# Substitutions in a minibinder against a halobacterial HxlR-type protein

The target was an HTH hxlR-type domain-containing protein from Halobacteria, possibly a single domain of it.

Target sequence: MADTLSEYFQRRGSLGVLIVLKGGPHRFTDLAEALHISESTLTARLGEARDFGLITPEIDEQETSVGDQYRITERGQYVVRKMEQLEMEHAYRTMLDMHAQVENGRGELIKWIGEDDVRETIARCSDSDPYVDAFGEDVTNSSRSEVDRGADEFFTKE

Starting minibinder: MDLENMSAEELISLLRRLANRFIRHQDEMSKEDRSSLARLIFRVKRRLEELGLADRKSESYKIMFEFFFYLYFRKDGDPFAIFN

The predicted pose of the binder on its target:
Amino acid sequence: MADTLSEYFQRRGSLGVLIVLKGGPHRFTDLAEALHISESTLTARLGEARDFGLITPEIDEQETSVGDQYRITERGQYVVRKMEQLEMEHAYRTMLDMHAQVENGRGELIKWIGEDDVRETIARCSDSDPYVDAFGEDVTNSSRSEVDRGADEFFTKE
Amino acid sequence: MDLENMSAEELISLLRRLANRFIRHQDEMSKEDRSSLARLIFRVKRRLEELGLADRKSESYKIMFEFFFYLYFRKDGDPFAIFN
């Protein structure tokens, strides 16, 4: 938990919360998706920001079931105006865009690697060490010696 | 430095040099110097956007993505920590 505003703004997601909310109220899940941070991290940042008076829950929403929406306060807007003078929003959103591009690409890569023809091609590459099973499964007959077991260990040691 | 008077070629060259300097020397810089350099990098990128030269096929986008990749994939990297 952050003890000062200075400590708060050094924590992951703190700036992003204000940058996104300056544009209007958002629900918890919209913030988590926009900021590419875990829900536990976002929960902490929102609680801290609320305790510092930078944001507040959107009050008026029983009709729309939006009890988890947040909006920026006047104090939060004061901080955002300084962030604007420091040109931080454009820089932060540039990084969010590139982070999203990497995450989308990772997802596409994982999907592509799961295709049968790709898995077969990778398994049959002549330059590959035959003891390394990139998928953790034997795509050939694996009655091999103890060396074959090293492939599973190799890919699980991250 | 007056970015409005620089040509597109000069801005792209500047962006490349600044990004490379950050990547190669950030561990030798104070936090204040790193923050100032990062801010200048984003200012140059913003200027290229204003000129319509920052789409995903552009050299400026490629340079910024390499800079992001460096921050994202270094061992203890959090690319958003650059703003701390």
């Amino acid at each position: 938990m952050a003890d000062t505003l200075s400590e708060y703004f050094q924590r992951r997601g703190s700036l992003g919360v204000l940058i996104v909310l300056k544009g209007g109220p958002h629900r918890f899940t919209d913030l988590a998706e926009a900021l590419h941070i875990s829900e536990s991290t976002l929960t902490a940042r929102l609680g801290e920001a609320r305790d510092f008076g930078l944001i507040t829950p959107e009050i008026d929403e029983q009709e729309t079931s939006v009890g988890d929406q947040y909006r920026i306060t006047e104090r939060g807007q004061y901080v955002v105006r300084k962030m604007e003078q420091l040109e931080m929003e454009h820089a932060y959103r540039t990084m969010l865009d590139m982070h999203a591009q990497v995450e989308n690409g990772r997802g596409e890569l994982i999907k592509w690697i799961g295709e049968d023809d790709v898995r077969e091609t990778i398994a049959r590459c002549s330059d590959s060490d035959p003891y390394v099973d990139a998928f953790g499964e034997d795509v050939t007959n694996s009655s091999r010696s103890e060396v074959d077991r090293g492939a599973d260990e190799f890919f699980t040691k991250e | 430095m007056d970015l409005e008077n620089m040509s597109a070629e000069e801005l792209i060259s500047l962006l490349r040099r600044l990004a490379n300097r950050f990547i190669r020397h950030q561990d030798e810089m104070s936090k204040e110097d790193r923050s100032s350099l990062a801010r200048l990098i984003f200012r140059v990128k913003r200027r290229l956007e204003e000129l319509g030269l920052a789409d995903r096929k552009s050299e400026s986008y490629k340079i910024m993505f390499e800079f992001f990749f460096y921050l994202y994939f270094r061992k203890d990297g959090d690319p958003f920590a650059i703003f701390n």

All complexes here were modelled, so the structures and binding outcomes are predictions rather than measurements.

## 1. p.Phe68Tyr/p.Phe73Trp

Predicted affinity increased, and this design became the parent sequence. On the binder's third helix, Phe68 had rested against target Met95, Met98, His99 and Val102. Tyrosine kept those contacts and added a hydrogen bond to His99, while residue 73 had no lasting target contact in either form. The new hydroxyl was a plausible cause, though neither substitution was tried alone.

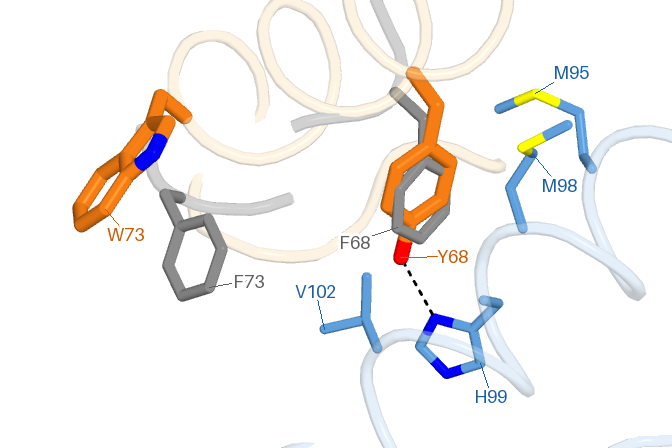
The p.Phe68Tyr/p.Phe73Trp design with target Met95, Met98, His99 and Val102, showing old side chains in gray, new ones in orange and target residues in blue. Only one of the repeated predictions is pictured each time, with dashes for its possible hydrogen bonds; the text counts only contacts that most of the models share.

## 2. p.Phe42Met/p.Glu49His

The modelled interaction got much weaker, and the parent sequence stayed. On the binder's second helix, Phe42 had covered target Ala91, Thr94 and Met95, and Glu49 had hydrogen-bonded to target His90. The variant could not be placed reliably, and either change might have been responsible.

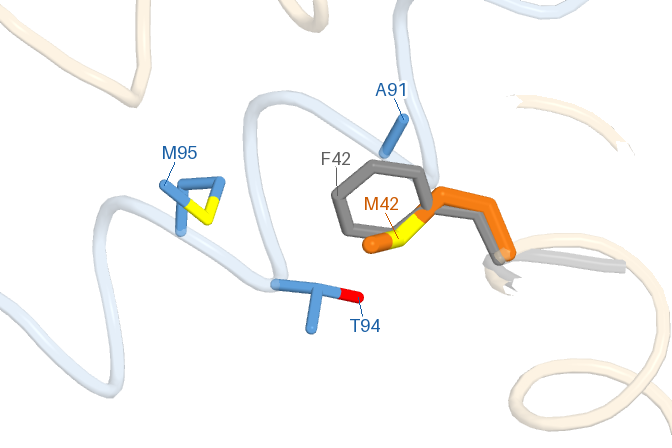
The p.Phe42Met substitution, overlaid on the earlier pose, with target Ala91, Thr94 and Met95.

## 3. p.His25Tyr/p.Phe65Met

This pair was computed to be strongly unfavorable and was dropped. Binder His25, in the first helix, had made no persistent target contact, whereas Phe65, in the third, had touched target Met98, Val102 and Phe154. With no dependable complex to inspect, the cause remained open.

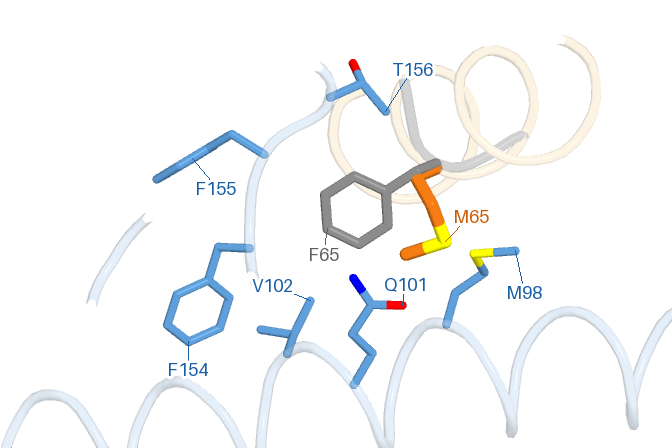
The p.Phe65Met substitution, overlaid on the earlier pose, with target Met98, Val102 and Phe154 among the residues drawn.

## 4. p.Arg39Pro/p.Tyr61Arg

Predicted affinity fell sharply, leaving the parent sequence in place. Binder Arg39 had only grazed target Leu86 and Glu87, but Tyr61 had lain against target Met98 and Gln101 and hydrogen-bonded to Asp97 and Gln101. The variant's position was uncertain. Proline may have disrupted the second helix, or arginine may have substituted poorly for the ring.

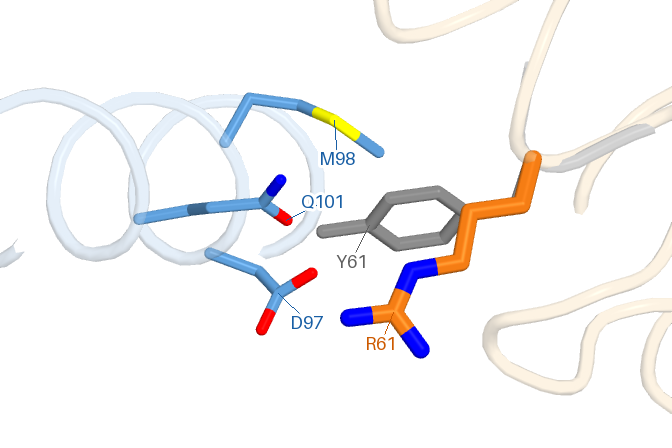
The p.Tyr61Arg substitution, overlaid on the earlier pose, with target Asp97, Met98 and Gln101.

## 5. p.Phe42Met

Alone, this substitution was predicted to diminish binding greatly, and it was discarded. Again no reliable pose emerged, so this change could have sufficed to sink design 2. Methionine is hydrophobic too, which suggested that target Ala91, Thr94 and Met95 suited the broad, rigid face of a ring.

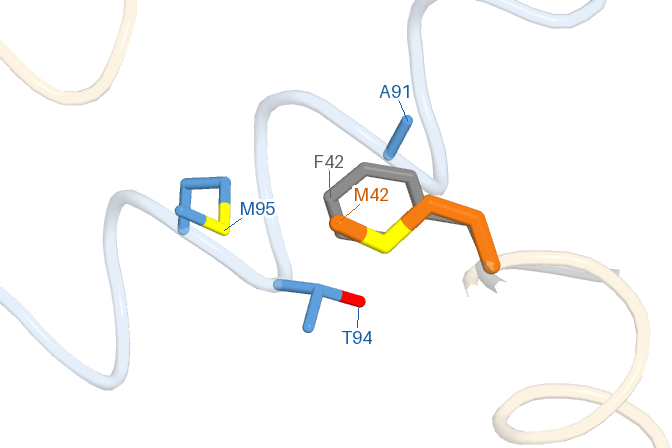
The p.Phe42Met substitution with target Ala91, Thr94 and Met95.

## 6. p.Phe69Leu

The modelled interaction got stronger, giving a new parent sequence. In the binder's third helix, Phe69 had contacted Phe155 near the target's C-terminus, whereas leucine just brushed target Val102. Binder Phe65 also let go of target Phe154, and binder Lys45 gained a hydrogen bond to target Thr94. Contact with the target's tail thus seemed dispensable.

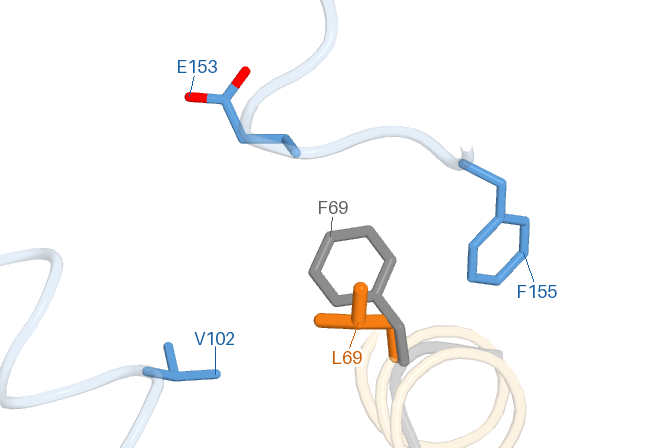
The p.Phe69Leu substitution with target Val102, Glu153 and Phe155.

## 7. p.Tyr72Glu/p.Asp78Gln

Predicted affinity decreased steeply, and neither substitution was kept. Binder residue 72 had no stable target contact before or after. In a binder loop, Asp78 had formed a salt bridge with target Arg12, which neutral glutamine could not replace. Binder Phe80 also lost target Leu96 and His99, and Phe83 lost target Leu15, suggesting that the neighboring fourth helix had loosened.

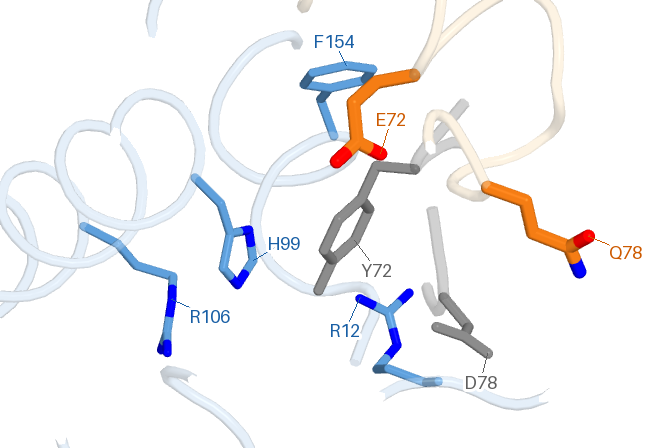
The p.Tyr72Glu/p.Asp78Gln design with target Arg12, His99, Arg106 and Phe154.

## 8. p.Glu59His/p.Phe83Tyr

These substitutions were computed to be highly unfavorable, so the parent sequence stood. Binder residue 59 stayed clear of the target. Phe83, in the binder's fourth helix, had nestled among target Leu15, Ala91, Tyr92 and Met95, but tyrosine retained only a faint touch on Ala91. This largely nonpolar site probably accommodated a hydroxyl poorly.

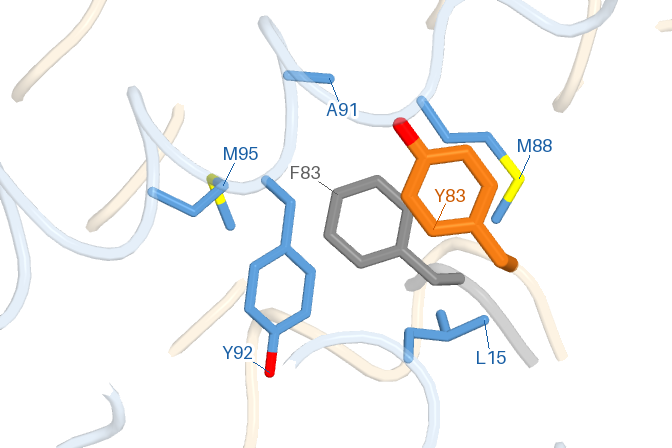
The p.Phe83Tyr substitution with target Leu15, Met88, Ala91, Tyr92 and Met95.

## 9. p.Tyr61Phe

Predicted affinity was essentially unchanged, and the parent sequence kept its tyrosine. The binder's ring still lay against target Met98 and Gln101 but lost its hydrogen bonds to Asp97 and Gln101. Those bonds apparently added little here, perhaps because water could satisfy the same groups.

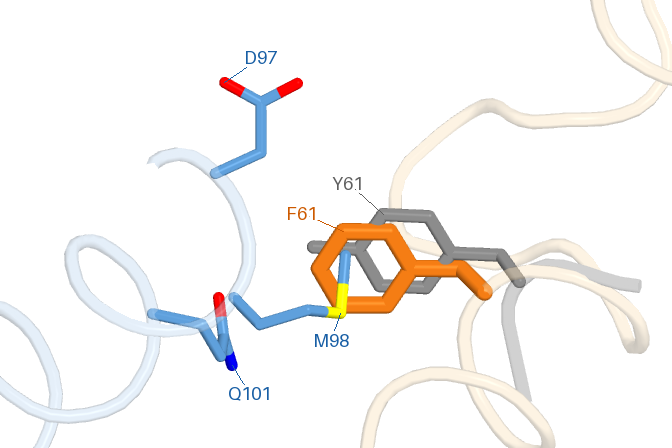
The p.Tyr61Phe substitution with target Asp97, Met98 and Gln101.

## 10. p.Lys45Ser/p.Phe80Arg

The modelled interaction became far weaker, and the design was set aside. The binder shifted, with Ser45 hydrogen-bonding to target His90 where Lys45 had bonded to Thr94. Binder Phe80 had touched target Arg12, Tyr92, Met95, Leu96 and His99. Arginine gave up that packing and put a positive charge near Arg12, a likely double penalty, although its effect was not isolated.

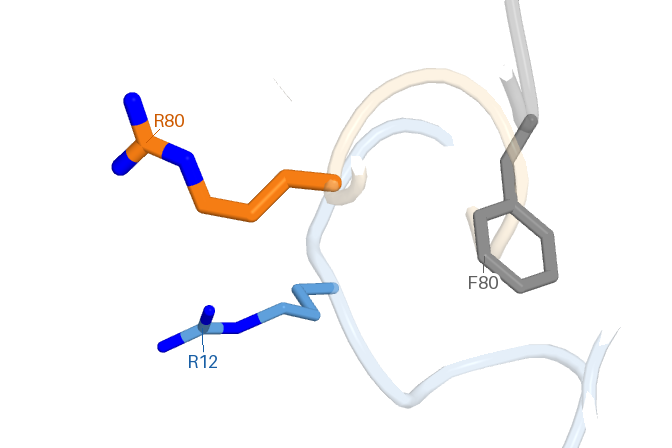
The p.Phe80Arg substitution with target Arg12, the old binder overlaid on the new pose.

## 11. p.Phe65Met/p.Tyr70Ser

Predicted affinity rose, and both substitutions entered the parent sequence. Binder Met65 reached target Met98, Gln101 and Val102 just as phenylalanine had, while residue 70 made no lasting target contact either way. The contacts did not explain the gain. The loss in design 3 may therefore have come from p.His25Tyr or from that design's different parent.

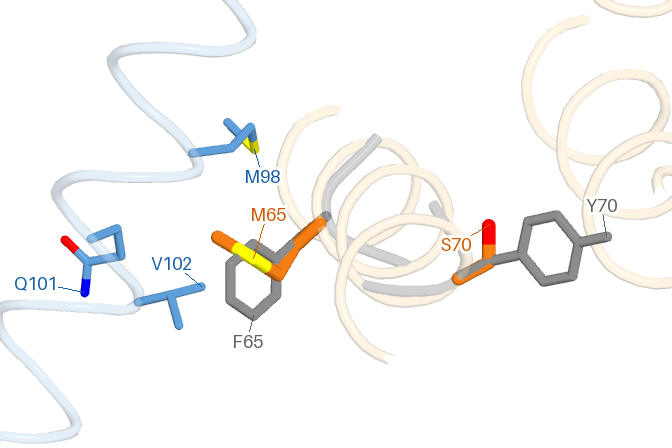
The p.Phe65Met/p.Tyr70Ser design with target Met98, Gln101 and Val102.

## 12. p.Tyr68Ser

This substitution was predicted to diminish binding severely and was not retained. Binder Ser68 still met target Met95 and Met98 but lost Val102 and His99, including the hydrogen bond. A hydroxyl without the ring's reach and surface was apparently not enough.

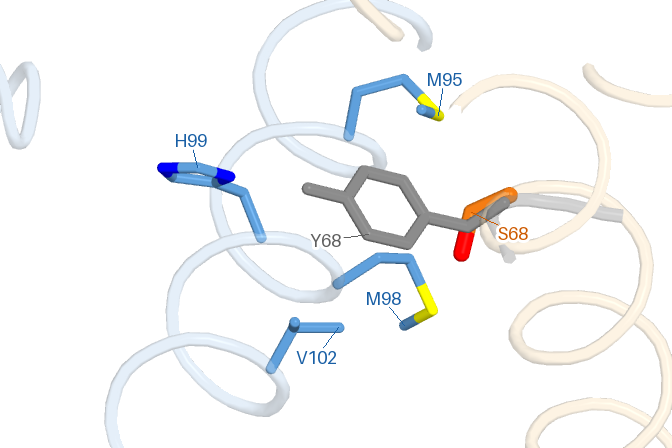
The p.Tyr68Ser substitution with target Met95, Met98, His99 and Val102.

## 13. p.Tyr61Phe/p.Leu71Phe

Predicted affinity fell a long way, and the parent sequence held. Binder residue 61 traded its bond to target Asp97 and contact with Met98 for contact with Gln101. Binder Phe71 pressed against target Met95, which leucine had only skimmed, but binder Phe80 lost target His99. Since p.Tyr61Phe had been neutral in an earlier parent, crowding at position 71 was the likelier cause.

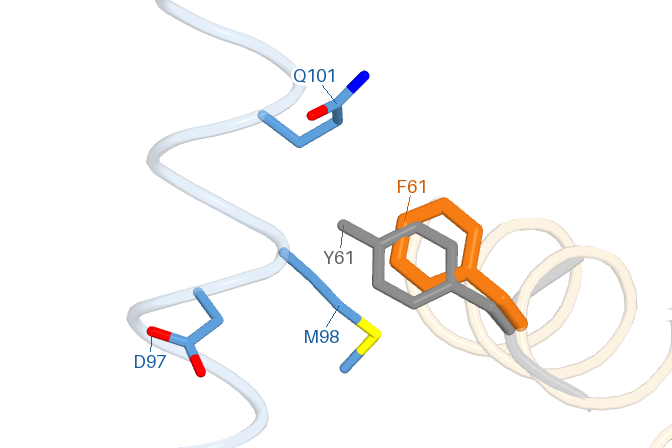
The p.Tyr61Phe substitution with target Asp97, Met98 and Gln101.

## 14. p.Tyr68Asn/p.Pro79Ile

The pair was computed to be very unfavorable and went no further. Binder Pro79, in the fourth helix, had been only marginally in contact with target Met95, whereas Tyr68 had spanned target Met95, Met98, His99 and Val102. No trustworthy pose emerged, but asparagine may have been too short, like serine.

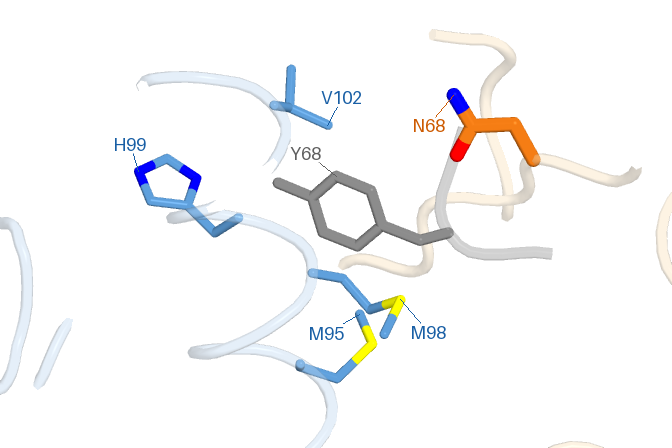
The p.Tyr68Asn substitution, overlaid on the earlier pose, with target Met95, Met98, His99 and Val102.

## 15. p.Glu49Asn/p.Tyr68Leu

The modelled interaction weakened drastically, so the parent sequence remained. The substitutions replaced the binder glutamate that had bonded to target His90 and the ring that had bonded to target His99. The complex was too uncertain to show whether leucine could cover the same surface or which change mattered more.

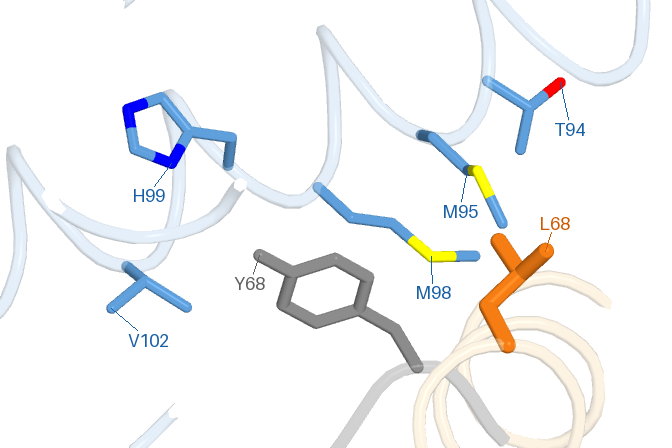
The p.Tyr68Leu substitution with target Thr94, Met95, Met98, His99 and Val102.

## 16. p.Phe42Gln/p.Arg46Tyr

Predicted affinity decreased greatly, and the design was abandoned without a reliable pose. Binder Arg46 had leaned on target His90, and Phe42 on target Ala91, Thr94 and Met95. Given design 5, losing that ring could have been enough, leaving the effect of Tyr46 unknown.

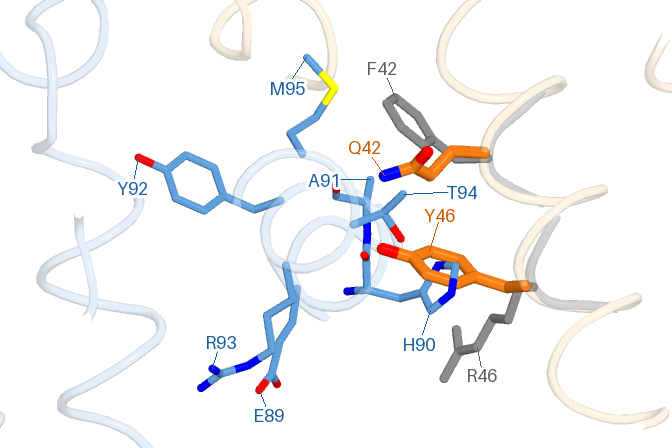
The p.Phe42Gln/p.Arg46Tyr design, overlaid on the earlier pose, with target His90, Ala91, Thr94 and Met95 among the residues drawn.

## 17. p.Arg39Leu

This substitution was computed to be unfavorable and was left out. Binder Arg39 had no steady partner in this parent, and leucine only just reached target Ala91. Binder Arg46 gained a salt bridge to target Glu87, but Lys45 lost its bond to target Thr94 and Tyr61 lost target Met98. The cost may have been indirect.

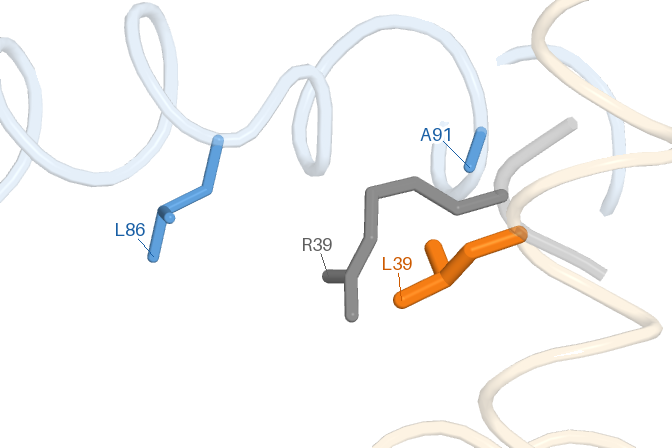
The p.Arg39Leu substitution with target Leu86 and Ala91.

## 18. p.Leu69Gln

Predicted affinity fell heavily, and the parent sequence was retained. Binder Leu69 had made only slight contact with target Val102, yet the glutamine variant could not be positioned with confidence. The position may have needed a nonpolar side chain, perhaps to support the binder's own fold.

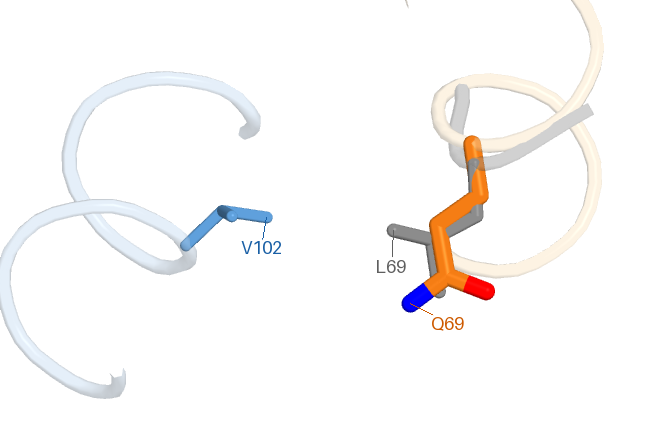
The p.Leu69Gln substitution, overlaid on the earlier pose, with target Val102.

## What the predictions favored

Design 11 was the best overall, carrying p.Phe65Met/p.Phe68Tyr/p.Phe69Leu/p.Tyr70Ser/p.Phe73Trp. Its interface was modelled with confidence, and its predicted affinity was far above that of the starting design.

Final sequence: MDLENMSAEELISLLRRLANRFIRHQDEMSKEDRSSLARLIFRVKRRLEELGLADRKSESYKIMMEFYLSLYWRKDGDPFAIFN

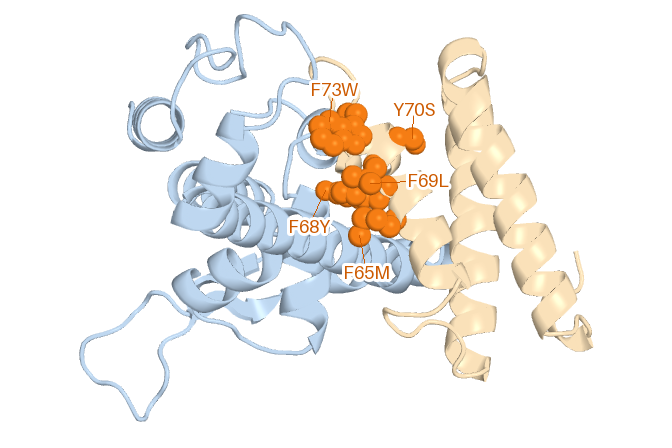
The final complex, with the target in pale blue, the binder in pale orange and side chains that differ from the start as orange spheres.

The predictions favored aromatic binder side chains along the target's helical surface from Ala91 to Val102. Binder Phe42, Tyr68, Phe80 and Phe83 appeared to carry the interface, all converging on target Met95. Plain phenylalanine suited positions 42, 80 and 83, while tyrosine at 68 could also bond to target His99. Position 61 accepted either ring in the single comparison that isolated it, methionine served at 65, and leucine was preferred at 69.

Polar contacts surrounded this core in the final model: binder Arg43 with target Glu87, Lys45 with Thr94, Glu49 with His90, and Arg56 with Asp97. None was tested alone.

The clearest things to avoid were removing the ring at binder position 42 or 68 and putting glutamine at 69, with a smaller predicted penalty for leucine at 39. Paired substitutions also argued, less firmly, against a hydroxyl at 83, extra bulk at 71, and losing the negative charge or adding a positive one near target Arg12.